# Changes to a nanobody against a Methylophaga surface antigen domain

The target is a surface antigen domain-containing protein from unclassified Methylophaga.

Target sequence: MKGIIIMIATGLSLTINVFAETSNLEFLAGVEAGIDTATAMSDTDLEHTQHVLSAQPIGVAKSWYNEGTSTLYNIKIVKYFQQDKLACVNYDLMVQHNESLDIKPLTACLNHQGNWIASLS

Starting nanobody, numbered sequentially along the chain: EVQLVESGGGLVQPGGSLRLSCAASDYDITFDLMGWYRQAPGKGREFVAAIESDGTTIYADSVKGRFTISRDNSKNTVYLQMNSLRAEDTAVYYCAAFLNTPERRTYWGQGTQVTVSS

Predicted complex (target, then binder):
């Protein structure tokens, strides 16, 4: 029966690998900043995004500047809502890189690990 | 149509101070992110400072501790207090309004020249 415990752990590892692969297919909110521009968020910018989406009142905008990429980010919360029993948020992402501006209306939903995940549709 | 008019630039010695003003017209800036950028000859326009509607401030590393951005929403105006000026601060300073309007663009003033020379 020792092999059954190993097989259960292997099955759990396969389950973990499936979740890890599923998690690798999940993109943190803010990855959209780089899709159409050269202004991809750094790990620090993605962390700022997580904090802003978790903490801000509707209609309040929060900004930060990434010195290394010369990029100013701003997030304004538009609406919190529920979809498929998940907490979700609509927000506007502003990306100002030198003279260039892009504003994206975006959606993110909390996953089971408590991270805001980009809704890419 | 929003208009931004900068003033307060000039010639100053190193270590000196200037206070820039940016008056907005035809739009109430109270709820928008406002900022200052600068452009030295032959260089791209670079970030200096920004101020959020709630008064939270953001500074480029090169100006932290020397520059202070502020806003007076009753006057529809943003300020940049520049202290301990250095030669590398010489640039045209532009006010920026980051408006969430249908055009979704940054609005720039005409700029005001700041020259720091001994």

All structures and binding outcomes here are computed, and none has been tested by experiment.

## T101S

The predicted affinity of T101S comes out ahead of the starting design, and this mutant becomes the template. In CDR3, T101 has no stable contact, whereas serine hydrogen-bonds to target D92 and, through its backbone, to target K76. Binder N100 also gains a hydrogen bond to target N74. Dropping the methyl branch may let the loop settle closer to the target's strands.

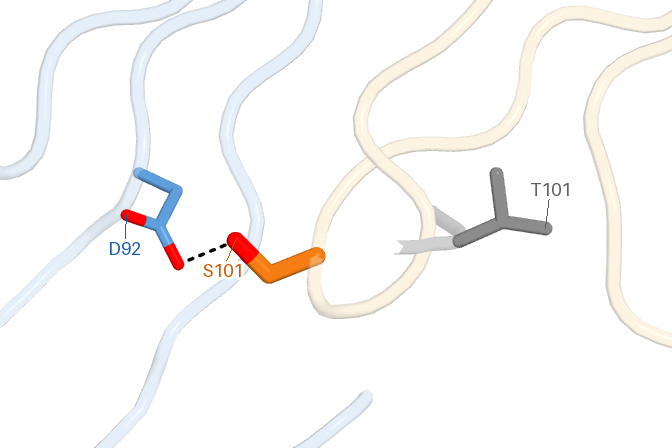
T101S by target D92, with the old binder overlaid on the new pose, the old side chain gray, the new one orange and target residues blue. Throughout, dashed lines are the polar contacts of just the one model drawn; only those that persist from model to model count as bonds in the text.

## L33I + E52Y + R105L

Against the template, L33I + E52Y + R105L is predicted to bind far more weakly. In the template, L33 (CDR1) rests on target S63 and L72, E52 (CDR2) contacts target K62 and bonds to the S63 backbone, and R105 (CDR3) grazes target L101 and I103. The mutant cannot be placed reliably, so the cause is unresolved.

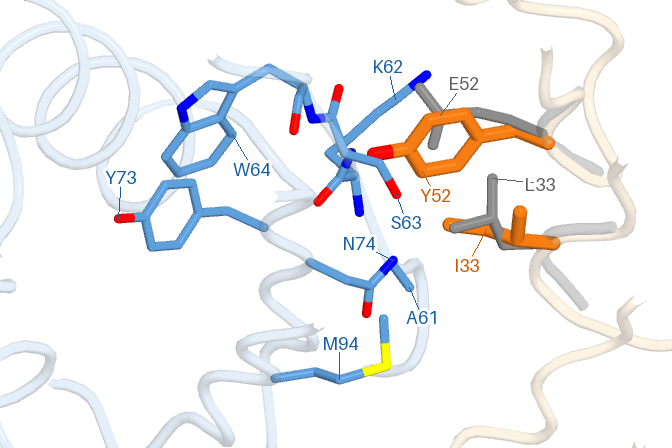
E52Y and L33I overlaid on the earlier pose, near target K62, S63 and N74.

## L33P + T106Y

L33P + T106Y is likely a large setback, and its binding geometry is uncertain. Proline replaces the leucine lying against target S63 and L72 and could distort CDR1. Tyrosine replaces a small CDR3 residue that hydrogen-bonds to target Q96. Either or both could be responsible.

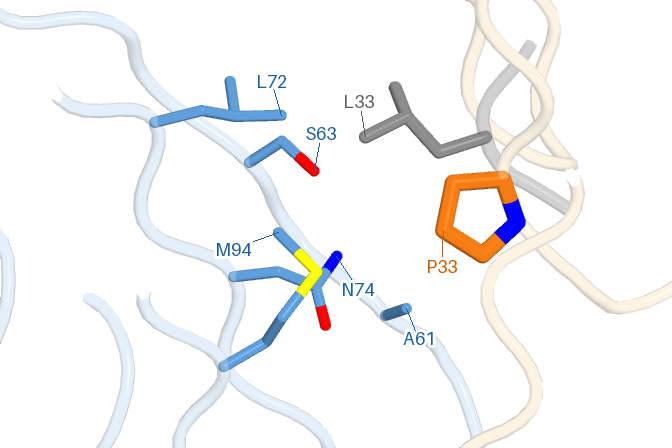
L33P with target S63, L72, N74 and M94.

## T106M

Per the model, T106M probably lowers affinity. Methionine trades the hydrogen bond to target Q96 for nonpolar contact with Q96 and L101. Binder Y37 shifts from target N98 to bond with Q96, while binder F98 loses Q96 and binder R45 loses its salt bridge to target E99. In this template, the added packing apparently does not repay these losses.

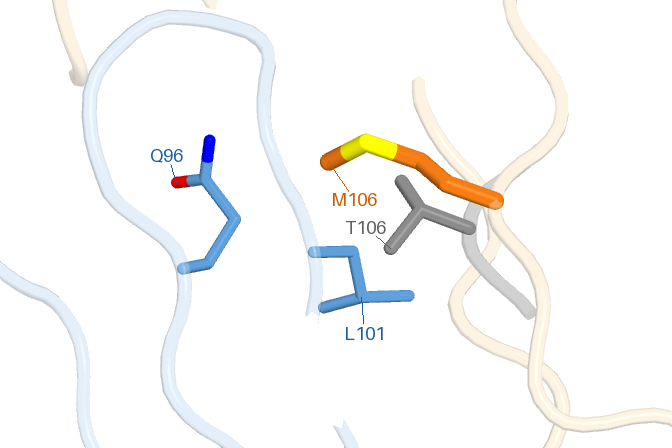
T106M with target Q96 and L101.

## I58V

With I58V, the binder is expected to grip more loosely than the template. The shorter CDR2 side chain keeps target S63 but exchanges Y65 for W64. Binder R104 gains target P105, but the bonds from binder N100 to target N74 and from binder S101 to target K76 disappear. The cost here may come from a shift that reaches CDR3.

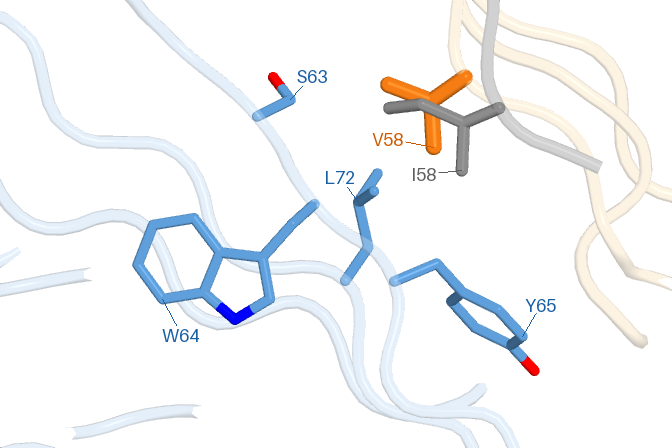
I58V with target S63, W64, Y65 and L72.

## I58H + S101D

I58H + S101D is probably far looser than the template, and no dependable complex emerges. Histidine puts a polar ring where isoleucine meets target S63 and Y65. Aspartate replaces the serine bonded to target D92 and could repel that acid, although the two effects cannot be separated.

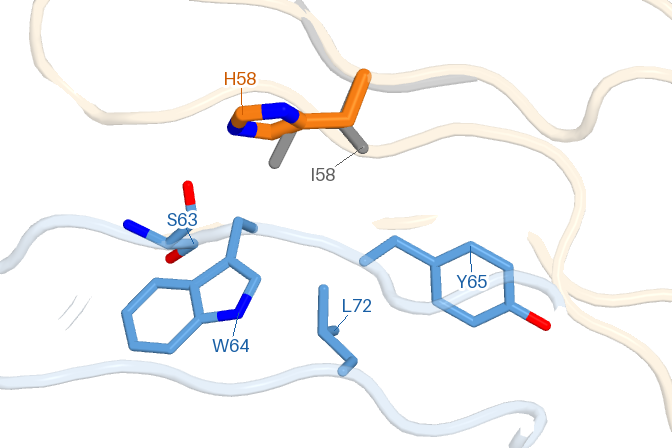
I58H overlaid on the earlier pose, near target S63, W64, Y65 and L72.

## D54V + F98L

The computed affinity of D54V + F98L falls behind the template. Valine removes the CDR2 salt bridge to target K62. In CDR3, F98 spans target L72, M94 and Q96, but leucine reaches only Q96. Binder L99 gains target N74, while binder N100 and S101 lose their bonds to N74 and K76. Lost charge pairing and reduced hydrophobic cover are both plausible causes.

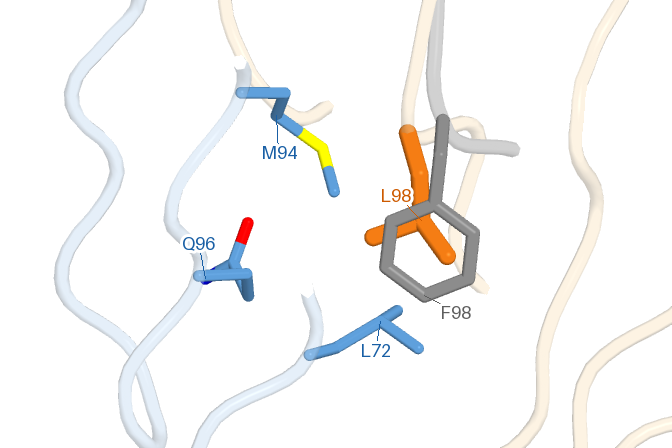
F98L with target L72, M94 and Q96.

## E52D + R104I + T106Y

Next to the template, E52D + R104I + T106Y is modelled as a much weaker binder. The shorter D52 hydrogen-bonds to target S63 but no longer contacts K62. I104 in CDR3 keeps target I103 but gives up arginine's salt bridge to D92, and Y106 exchanges the bond to target Q96 for contact with L101. Binder F98 also loses target L72. The decline may reflect these losses together.

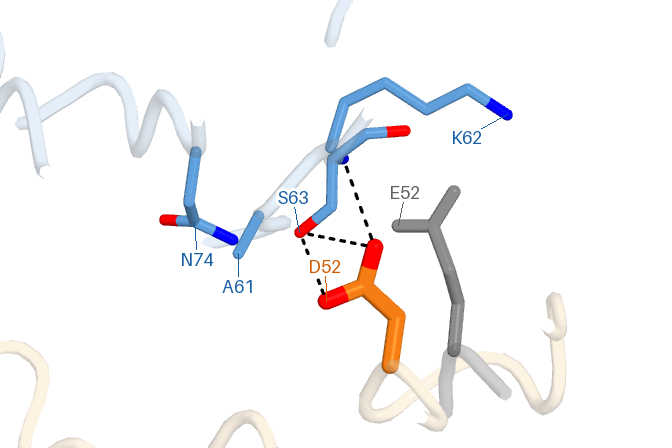
E52D with target A61, K62, S63 and N74.

## L33Q + S101Y + T106L

L33Q + S101Y + T106L is likely a major step back, with no trustworthy pose to interpret. Position 33, beside target S63 and L72, becomes polar, and position 106 loses the hydroxyl that bonds to target Q96. Tyrosine at 101 may be too bulky for serine's place by target K76 and D92, but that change is not isolated.

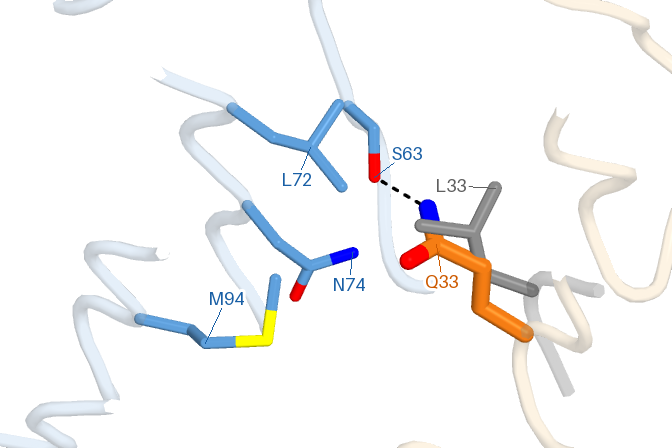
L33Q with target S63, L72, N74 and M94.

## E52Q + T56L + I58K

The model suggests that E52Q + T56L + I58K sharply reduces affinity, and it leaves the binder's position unsettled. All three changes lie in CDR2, where E52 contacts target K62 and S63, T56 brushes K62, and I58 meets S63 and Y65. Removing an acid and adding a lysine could make the loop a poorer partner for the positive K62.

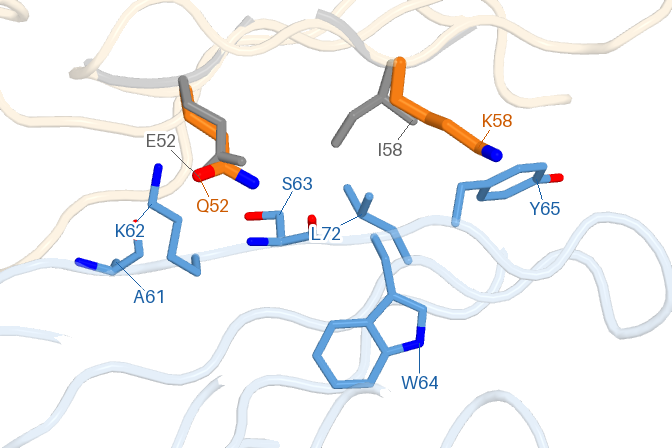
E52Q and I58K overlaid on the earlier pose, near target K62, S63 and Y65.

## L99G + S101V

Once L99G + S101V is made, the predicted grip is looser than the template's. CDR3 position 99 only skims target I103 as either residue. V101 has no hydroxyl for target D92 and also loses the backbone bond to K76, while binder N100 lets go of target N74 and K76. This fits a need for serine at 101, though glycine may also loosen the loop.

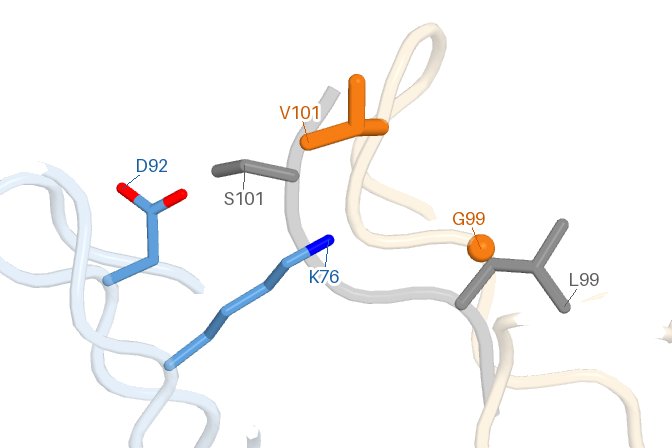
S101V and L99G with target K76 and D92.

## T56A

T56A is probably indistinguishable from the template in affinity and is not carried forward. Threonine makes only glancing contact with target K62, and alanine makes no lasting contact. This CDR2 side chain seems to contribute little.

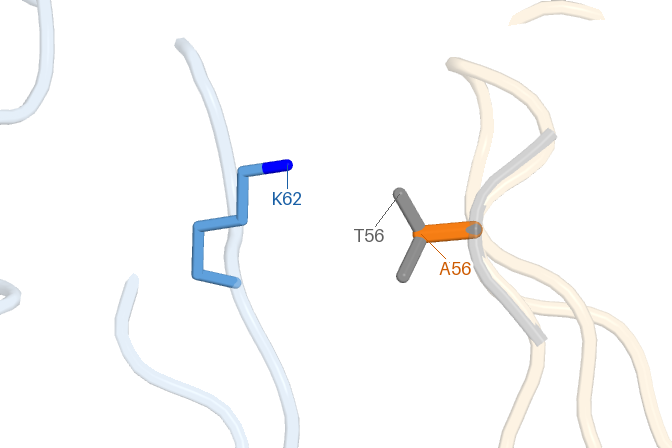
T56A with target K62.

## D28S + N100I

In predicted affinity, D28S + N100I comes out ahead and becomes the template. CDR1 position 28 has no stable contact before or after. N100 hydrogen-bonds to target N74 and the D92 backbone, whereas I100 lies across target N74, K76, M94 and I103. Binder D32 gains target A61 and a salt bridge to K76, while binder L33 and E52 lose packing against S63. Hydrophobic burial at 100 is a plausible explanation, but neither change is tested alone.

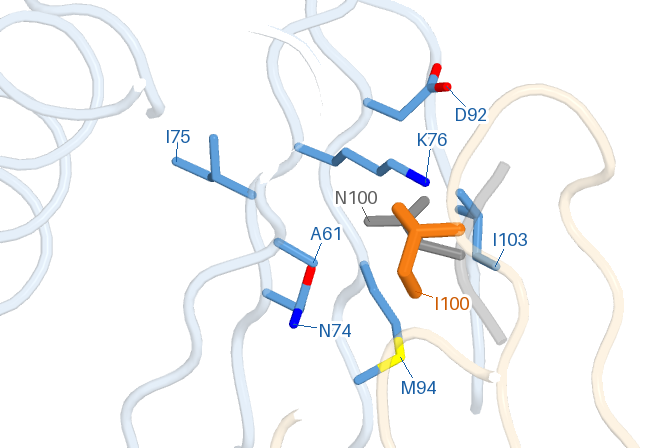
N100I with target N74, K76, D92, M94 and I103.

## S101Q

Set against the new template, S101Q is predicted to bind more weakly. Glutamine still touches and hydrogen-bonds to target K76 and D92, so its own contacts do not explain the decline. Binder R104 loses packing against D92, and binder R45 loses a backbone bond to target E99, suggesting that the longer side chain displaces other parts of the interface.

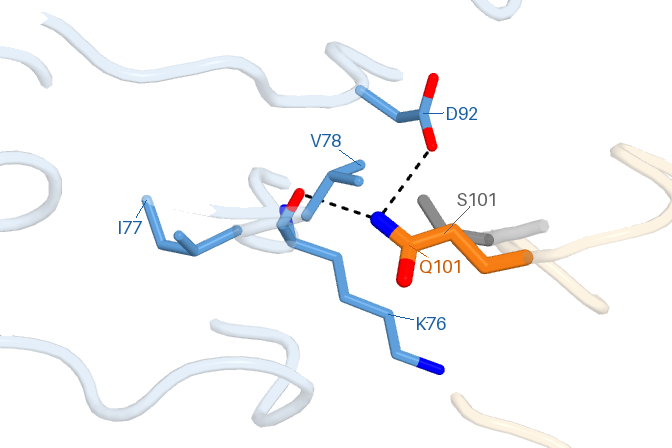
S101Q with target K76, I77, V78 and D92.

## L33Q + E52N

L33Q + E52N is likely a wash, and the template stays. L33 now sits only loosely against the target, and glutamine adds hydrogen bonds to target S63 and N74. N52 bonds to target S63 and the A61 backbone but forfeits glutamate's salt bridge to K62. Binder I100 also loses target N74 and I103. The gains and losses appear to cancel.

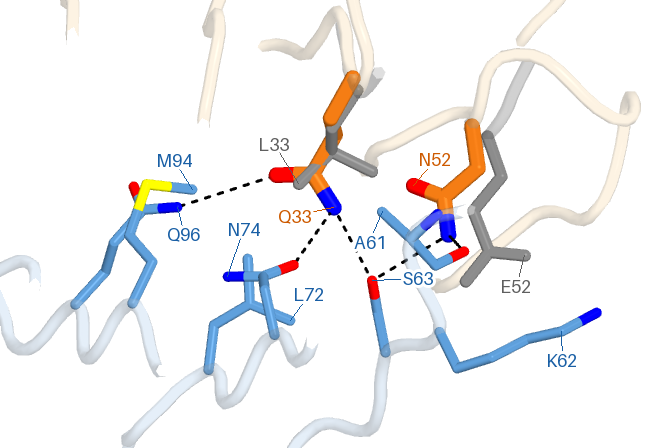
E52N and L33Q with target A61, K62, S63 and N74.

## I58V + F98W + T106M

Per the model, I58V + F98W + T106M probably boosts affinity, and all three changes are kept. In this template, I58 contacts only target S63, while V58 also reaches W64 and Y65. F98 touches target M94 and L101, whereas the larger W98 covers L72, M94 and Q96 and hydrogen-bonds to Q96, which binder Y37 releases. T106 already lacks its bond to Q96, and methionine keeps its contact with target L101.

I58V and T106M each lower predicted affinity alone in the earlier template. Tryptophan may outweigh their costs, or the altered surroundings may now suit them.

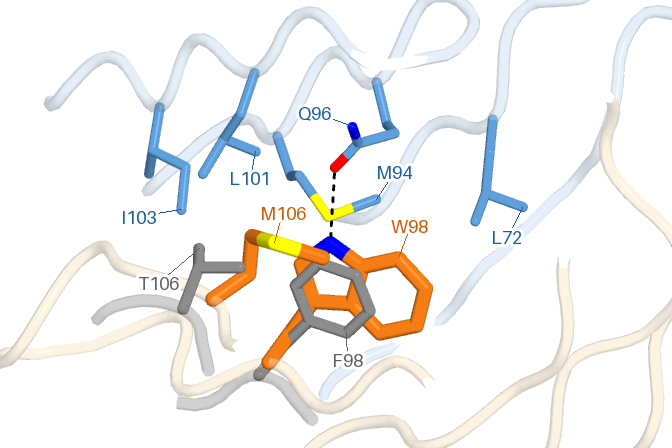
F98W and T106M with target L72, M94, Q96, L101 and I103.

## Final design and target preferences

The best design carries D28S + I58V + F98W + N100I + S101 in place of T101 + T106M. It has a confidently modelled interface and is predicted to bind far better than the start.

Final sequence: EVQLVESGGGLVQPGGSLRLSCAASDYSITFDLMGWYRQAPGKGREFVAAIESDGTTVYADSVKGRFTISRDNSKNTVYLQMNSLRAEDTAVYYCAAWLISPERRMYWGQGTQVTVSS

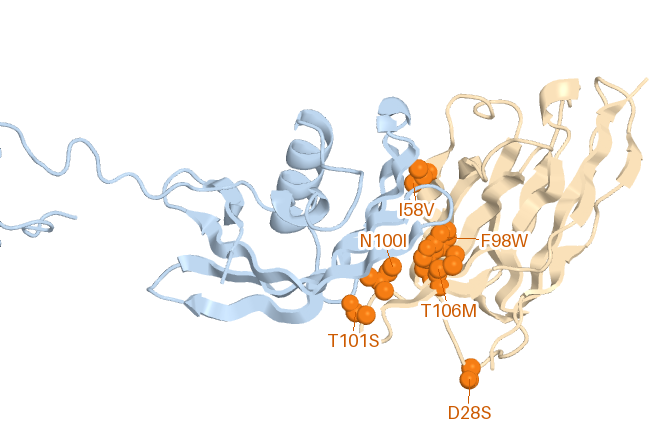
The final complex, with the target pale blue, the binder pale orange and side chains that differ from the start as orange spheres.

The predictions favor a CDR3 that covers the target's strands with hydrophobic side chains: a large aromatic at 98 over target L72, M94 and Q96, and isoleucine at 100 against N74, K76 and M94. Both preferences are inferred from combined changes. The clearest single preference is a small, unbranched serine at 101, bonded to target K76 and D92.

Around this core, the favored design pairs charges: binder D32 with target K76, E52 and D54 with target K62, and R104 with target D92. Its unchanged framework places F47 against target Y65 and L72, D61 at target E67, and R45 and W108 against target E99. Positions 58 and 106 accept valine and methionine in the final combination, and position 56 tolerates alanine.

The predictions argue against branched or longer residues at 101. Less directly, they disfavor an acid at 101, a smaller residue at 98, proline at 33, histidine or lysine at 58, tyrosine at 106, and the loss of salt bridges to target K62 or D92 without compensating contacts.